Nanobody variants against a putative addiction module antidote protein from Acuticoccus

The nanobody covered a largely helical surface in the N-terminal half of this putative Acuticoccus antidote protein, where aromatic and aliphatic side chains lay among several acidic ones. All structures and effects described here came from structure prediction, and binding was never measured.

Target sequence: MTNKIDVSTLPEFDEADYLDSAEARAAYLSDAMQDGDPAEFRRALSQVARSLGMGEIAAEANVGRTSLYKSLGEQGDPKFSTVLRVMAAMGLGLSARPLDPAEMDPRQT

Starting nanobody sequence: QLQLVESGGGLVQAGGSMRLSCAASRNVGYYPVGWHRQAPGKQRELVAKIIGDITDYADSVKGRFTISRDNTKNTVYLQMNSLKVEDTAVYYCAALVPHRGEIYWGQGTQVTVSS

Modelled complex:
């Protein structure tokens, strides 16, 4: 009998299978920022950090491991400097784009 | 919540073409979306994925399959050309939901390639 167990849960794939390149991770985070919801972005950042290894990201970003878990957690509100350092640790930068007129006028959406 | 419905499957002759559609119940514009397939007696495999404008393919389908997205219709497509009998499978659409790290699955659509 094989030593594999719990195949009944059948999570054959997870976020790491989709977020397996720097380009994929950049696209994921860029898309998450487009909604303008800080909580959605924080969760997306947490997912990417977890897929790369939270301890390794914390070490590279020069932040405490416990502090990073708290900052990216459900009640976290990370400082923008922390976000920039975490993204840099992932090999990622930020850019800005103009909003479409429809995005600036909620009555039109 | 998020629902994914595949369509477009059916019977096709080897060498033929077919386009599958995956309709989402809401905008999934930043969700990674993948097409998976499961042939009889085999494990499910990821054959194509799209994240924003980035696409990637399994070696077995490169050059023959194209994944694309139309966010105005909340739909992801899989164009399958030069179909082979070994492409016969149930094809599933799946999306990675950002806040949970969970993958949501459609119910699947059968593609049968006859020789």
């Amino acid at each position: 009998m094989t030593n594999k167990i719990d195949v009944s849960t059948l999570p054959e794939f997870d976020e790491a299978d989709y977020l397996d390149s720097a380009e994929a991770r950049a696209a994921y985070l860029s898309d998450a920022m487009q909604d303008g919801d800080p909580a959605e972005f924080r969760r997306a950042l947490s997912q990417v950090a977890r897929s790369l290894g939270m301890g390794e990201i914390a070490a590279e970003a020069n932040v405490g491991r416990t502090s990073l878990y708290k900052s990216l957690g459900e009640q976290g509100d990370p400082k923008f400097s922390t976000v920039l350092r975490v993204m840099a640790a992932m090999g990622l930068g930020l850019s800005a784009r103009p909003l479409d007129p429809a995005e600036m006028d909620p009555r039109q959406t | 919540q998020l629902q994914l419905v595949e369509s477009g499957g059916g019977l096709v002759q080897a060498g033929g073409s077919m386009r599958l559609s995956c309709a989402a119940s809401r905008n999934v514009g930043y969700y990674p979306v993948g097409w998976h397939r499961q042939a009889p007696g085999k494990q499910r495999e990821l054959v194509a994925k799209i994240i924003g404008d980035i696409t990637d393919y399994a070696d077995s389908v490169k050059g023959r399959f194209t994944i694309s997205r139309d966010n105005t219709k909340n739909t992801v497509y899989l164009q399958m050309n030069s179909l082979k009998v070994e492409d016969t499978a149930v094809y599933y659409c799946a999306a990675l939901v950002p806040h949970r790290g969970e993958i949501y699955w459609g119910q699947g659509t059968q593609v049968t390639v006859s020789s």

Residues are numbered sequentially along each chain, without an antibody numbering scheme. All three CDRs and part of the framework met the target, around its F13, Y18 and Y28. Each variant made one substitution in the reference, the best nanobody up to that point, beginning with the starting sequence.

1. I51L altered a CDR2 isoleucine that rested against target A24, A27 and Y28. It was predicted to be deleterious. The nanobody could no longer be placed reliably, which suggested that side-chain shape mattered against this alanine-rich helix even when hydrophobicity was kept.

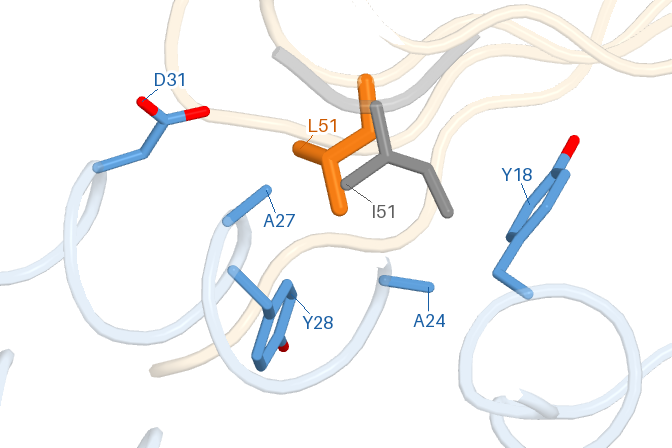
I51L with the old side chain in gray, the new one in orange, and target Y18, A24, A27, Y28 and D31 in blue. Only one of the repeated predictions is pictured each time, with dashes for its possible hydrogen bonds; the description keeps to bonds found in a majority of the models.

2. In CDR3, L96I replaced a leucine lying against target E15 and L19. The prediction was deleterious, and the binding geometry became uncertain. Isoleucine branches closer to the backbone and may have fitted this space poorly.

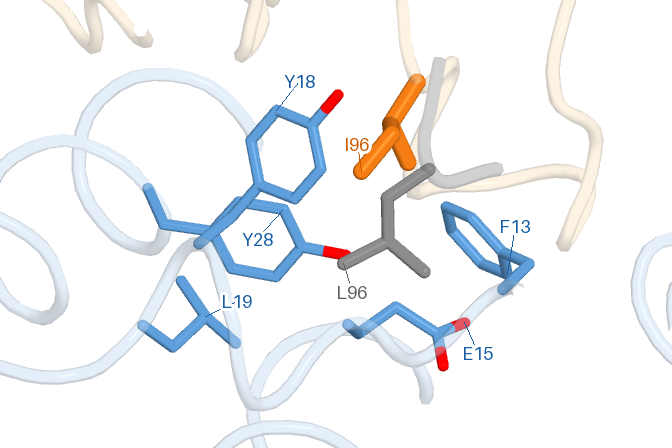
L96I among target F13, E15, Y18, L19 and Y28.

3. K49H changed the CDR2 lysine that formed a salt bridge with target D20 and a hydrogen bond to the backbone of target D17. It was predicted to be deleterious, with no dependable model of the complex. Histidine, shorter and mostly uncharged, probably could not maintain those interactions.

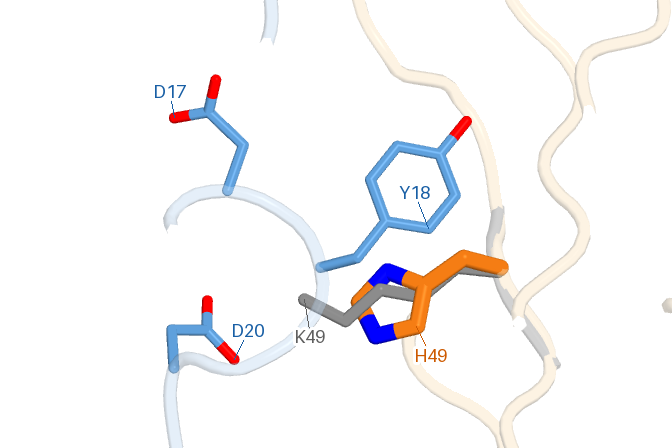
K49H laid onto the reference pose, near target D17, Y18 and D20.

4. V97I enlarged a CDR3 valine whose backbone hydrogen-bonded to target Q47. The predicted effect was neutral, and the reference stayed. Isoleucine only grazed Q47, while binder K49 gained contact with target Y18. A position that interacted through its backbone may have had little use for an extra carbon.

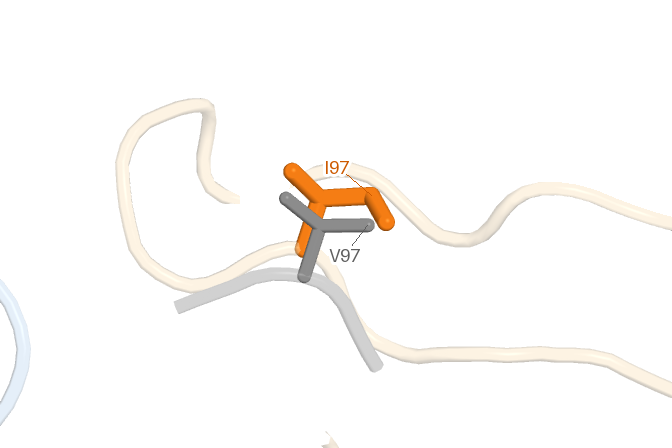
V97I, with no target residue near enough to draw.

5. L96H put an imidazole in place of the leucine touching target E15 and L19. This was predicted to be deleterious. No convincing complex emerged, perhaps because a polar ring suited the hydrophobic surface around L19 poorly.

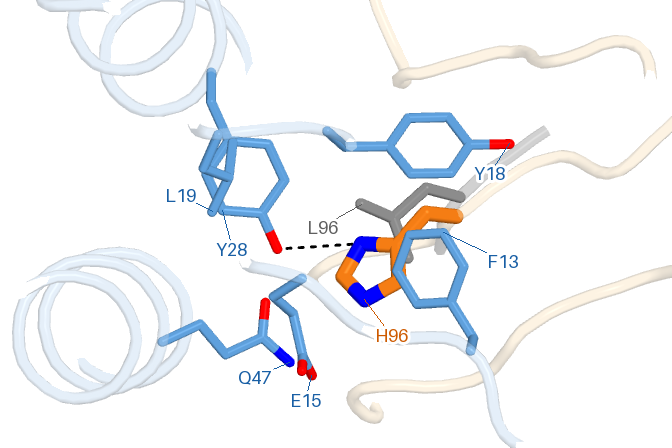
L96H with target F13, E15, Y18, L19 and Y28.

6. P32Y exchanged the CDR1 proline seated against target Y18 and Y28 for tyrosine. The computed effect was deleterious, leaving the nanobody's position unresolved. There was probably too little room for another ring beside the two target tyrosines.

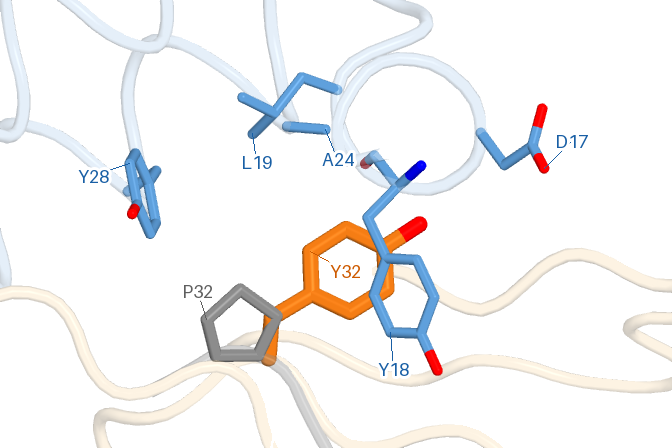
P32Y beside target Y18, L19, A24 and Y28.

7. L96W introduced tryptophan where leucine met target E15 and L19. It was predicted to be neutral and was not kept. The indole retained both contacts and reached target F13, Y18 and Y28. Binder L46 and K49 gained contacts around target Y18, but binder H36 and L46 lost target F13, and binder H99 lost target R43. The site seemed to accept a large hydrophobic group, with gains and losses cancelling.

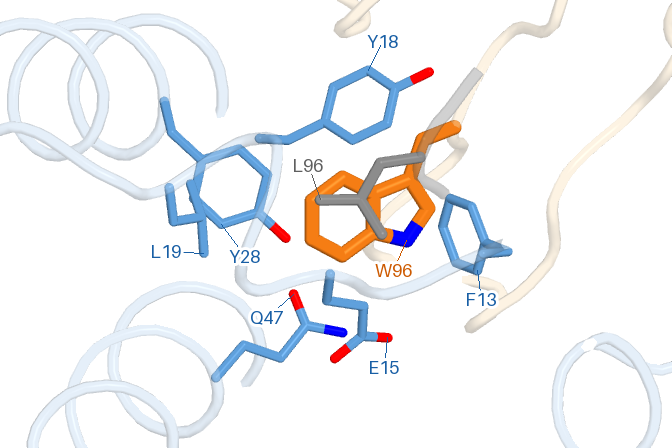
L96W amid target F13, E15, Y18, L19 and Y28.

8. A94M lengthened a CDR3 alanine that lightly brushed target Y18. Methionine was predicted to be deleterious and gave no trustworthy binding geometry. The longer chain may have crowded that tyrosine.

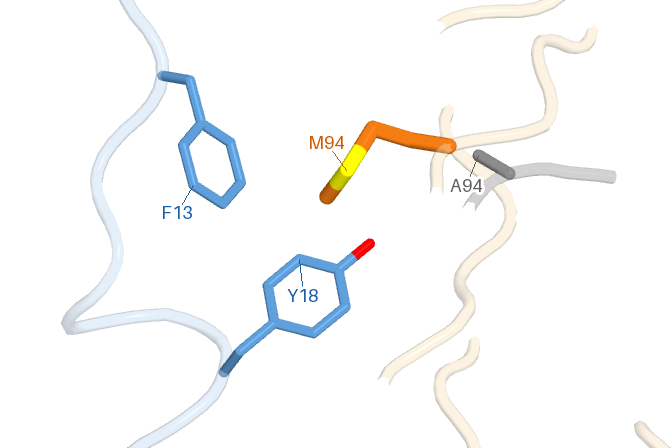
A94M next to target F13 and Y18.

9. R100E reversed the charge of a CDR3 residue with no consistent target contact. It was predicted to be beneficial, and this variant became the reference. Glutamate made no persistent contact either, so direct interactions did not explain the gain.

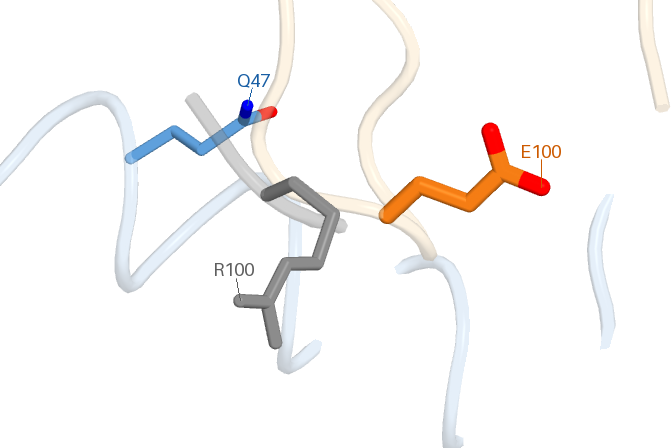
R100E shown with target Q47.

10. On the R100E background, G29K added a side chain to a CDR1 glycine that had no regular partner on the target. The predicted effect was deleterious. Lysine only skimmed target D31. Binder Y30 lost its hydrogen bond to target E40 and met target Q34, while binder L46 met target Y18. Removing glycine may have shifted the loop unfavorably.

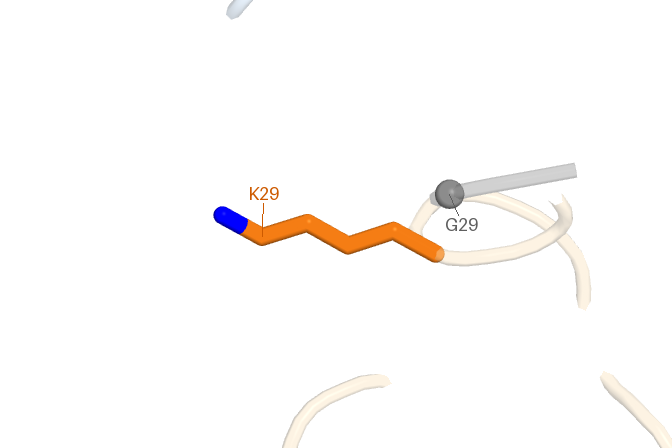
G29K, with no target residue within drawing range.

11. P32L substituted leucine for the proline against target Y18 and Y28. It was predicted to be deleterious, and the complex was poorly defined. Hydrophobicity alone apparently could not replace proline's compact shape or its restraint on the backbone.

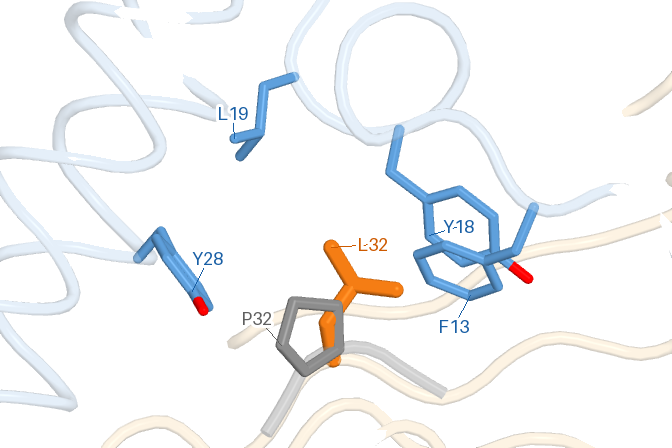
P32L near target F13, Y18, L19 and Y28.

12. P32E placed an acid at the same position, where proline contacted target Y18 and Y28. The prediction was strongly deleterious, with no reliable placement. Beyond losing the proline, the variant probably paid for burying a charge against aromatic rings.

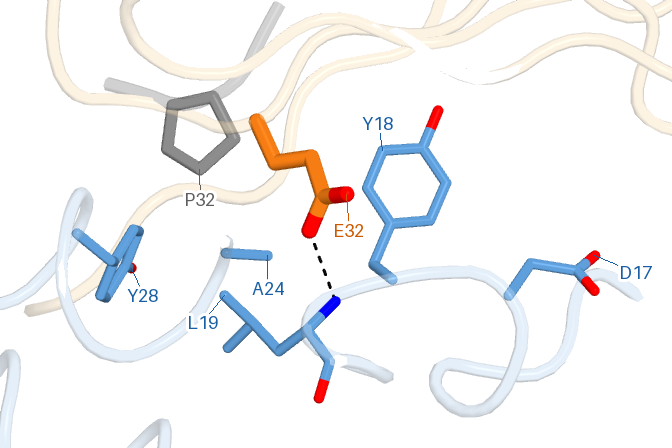
P32E alongside target D17, Y18, L19 and Y28.

13. P98L replaced a CDR3 proline that leaned on target Y28. It was predicted to be deleterious. Leucine kept Y28 and added target A32, E40 and A44. Binder I51 and L96 reached target Y18 and F13, respectively, while binder I103 lost target D14. The wider contact did not account for the result; proline may have been holding the loop in a useful shape.

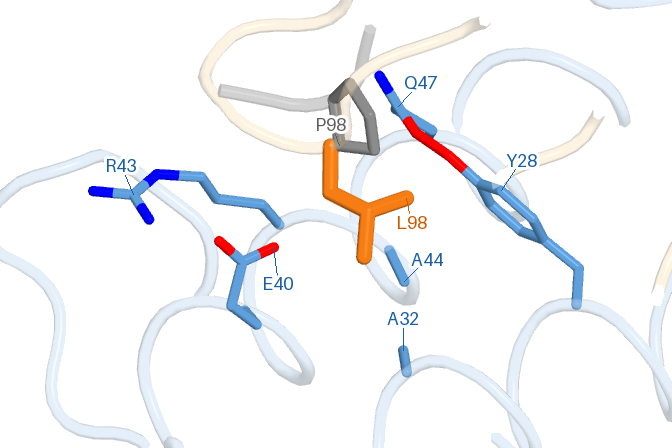
P98L with target Y28, A32, E40 and A44.

14. K49E reversed the charge of the lysine that paired with target D20, hydrogen-bonded to the target D17 backbone and lay against target Y18. Glutamate was predicted to be strongly deleterious, and no credible complex formed. Repulsion from D17 and D20 would explain a heavier penalty than histidine incurred.

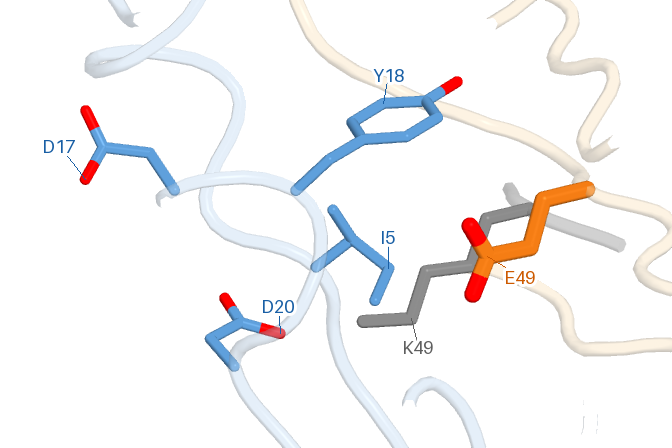
K49E near target I5, D17, Y18 and D20.

15. P32R brought arginine to the proline's site against target Y18 and Y28. The modelled effect was strongly deleterious, with the nanobody's orientation uncertain. Both charges had now fared worse than the uncharged replacements, consistent with a tight, nonpolar site.

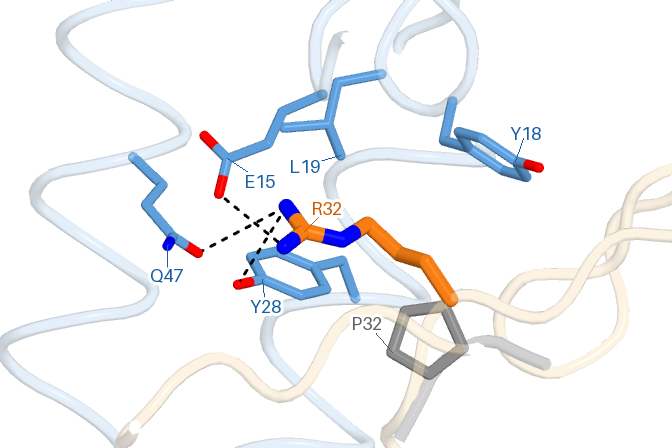
P32R among target E15, Y18, L19, Y28 and Q47.

16. A94Y put an aromatic ring on the alanine at the edge of target Y18. It was predicted to be strongly deleterious and yielded no well-defined complex. Together with the methionine result, this pointed to very limited room.

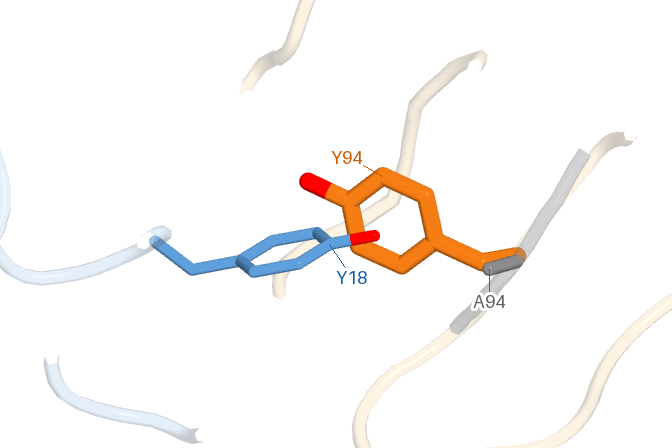
A94Y laid onto the reference pose, with target Y18.

17. I103L changed the branching of a CDR3 residue touching target F13 and D14. The substitution was predicted to be beneficial, making R100E/I103L the reference. Leucine kept F13 and traded D14 for target Y18, while binder Y30 reached target D35 and binder L46 reached target Y18. Leucine may have fitted the aromatic patch more comfortably.

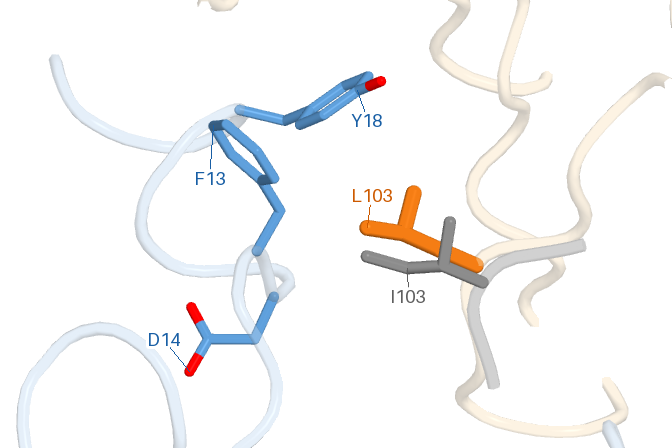
I103L beside target F13, D14 and Y18.

18. Y30N shortened a CDR1 tyrosine that contacted target D31, A32 and D35 and hydrogen-bonded to target E40. It was predicted to be beneficial and joined the reference. Asparagine scarcely reached D31, but binder Y31 now lay against target Y28 and D31 and hydrogen-bonded to the target A32 backbone. The smaller residue probably let its neighbor settle onto the helix. This seemed to outweigh the contacts lost by binder L46 and L103 with target Y18, and by binder I51 with target Y28.

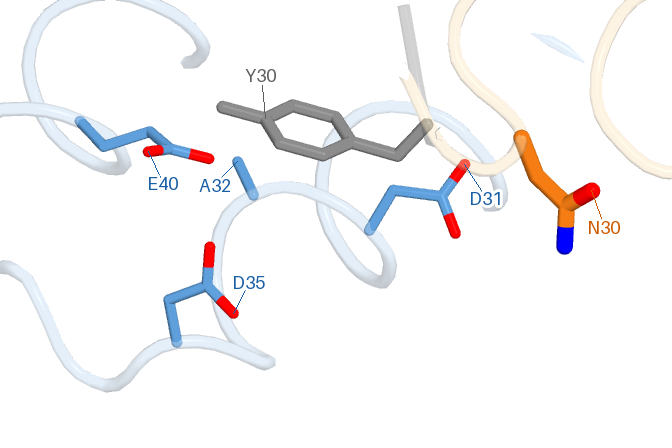
Y30N with target D31, A32, D35 and E40.

19. G29K was made in the Y30N/R100E/I103L reference, where the glycine still lacked a stable target contact. It was again predicted to be deleterious. Lysine only brushed target D31 and Q34. Binder N30 gained contact with target D31 and a hydrogen bond to target D35, and binder L46 met target F13, but binder Y31 lost its new interactions. On both backgrounds, replacing glycine appeared to disturb a nearby CDR1 tyrosine.

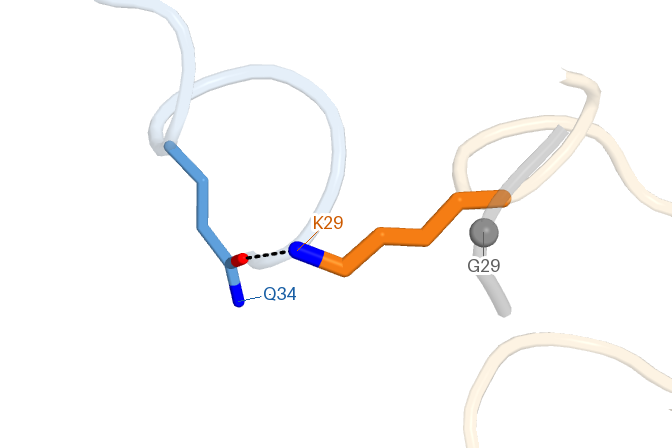
G29K shown with target Q34.

The best design was Y30N/R100E/I103L. Together, these substitutions were predicted to be strongly beneficial relative to the start, and the interface was modelled with confidence.

Final nanobody sequence: QLQLVESGGGLVQAGGSMRLSCAASRNVGNYPVGWHRQAPGKQRELVAKIIGDITDYADSVKGRFTISRDNTKNTVYLQMNSLKVEDTAVYYCAALVPHEGELYWGQGTQVTVSS

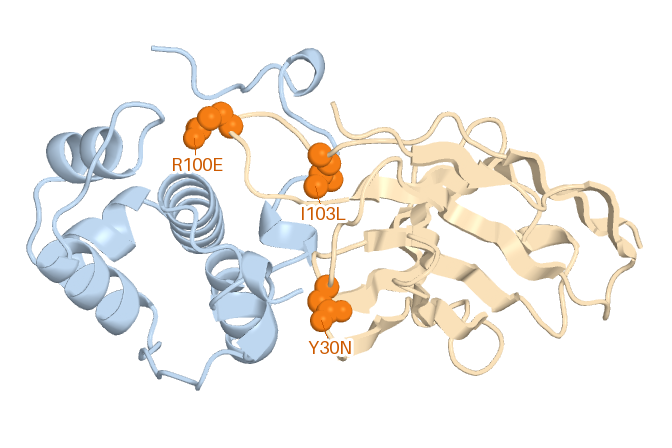
The whole final complex, with the target in pale blue, the nanobody in pale orange and the side chains of Y30N/R100E/I103L as orange spheres.

The predictions favored a binder that fitted closely around target F13, Y18 and Y28. In the final model, binder H36, R44, L103 and W105 covered F13, while binder H36 and the G34 backbone hydrogen-bonded to Y18. Binder Y31, P32, L96 and P98 surrounded Y28, and the CDR3 backbone hydrogen-bonded to target Q47. At the acidic edge, binder position 49 called for a long, positive side chain to pair with target D20.

Elsewhere on the binder, the predictions favored proline at 32 and 98, isoleucine at 51, leucine at 103 and a small residue at 94. Position 96 suited leucine and tolerated tryptophan. CDR1 did best with glycine at 29 and asparagine at 30, which appeared to leave Y31 free to engage the target. Glutamate was preferred to arginine at 100 for no evident reason, especially as it ended up near the like charge of target E74. The changes most clearly disfavored were a charge at 32, an acid at 49 and a large ring at 94, though even swaps between leucine and isoleucine at 51 and 96 were predicted to be deleterious.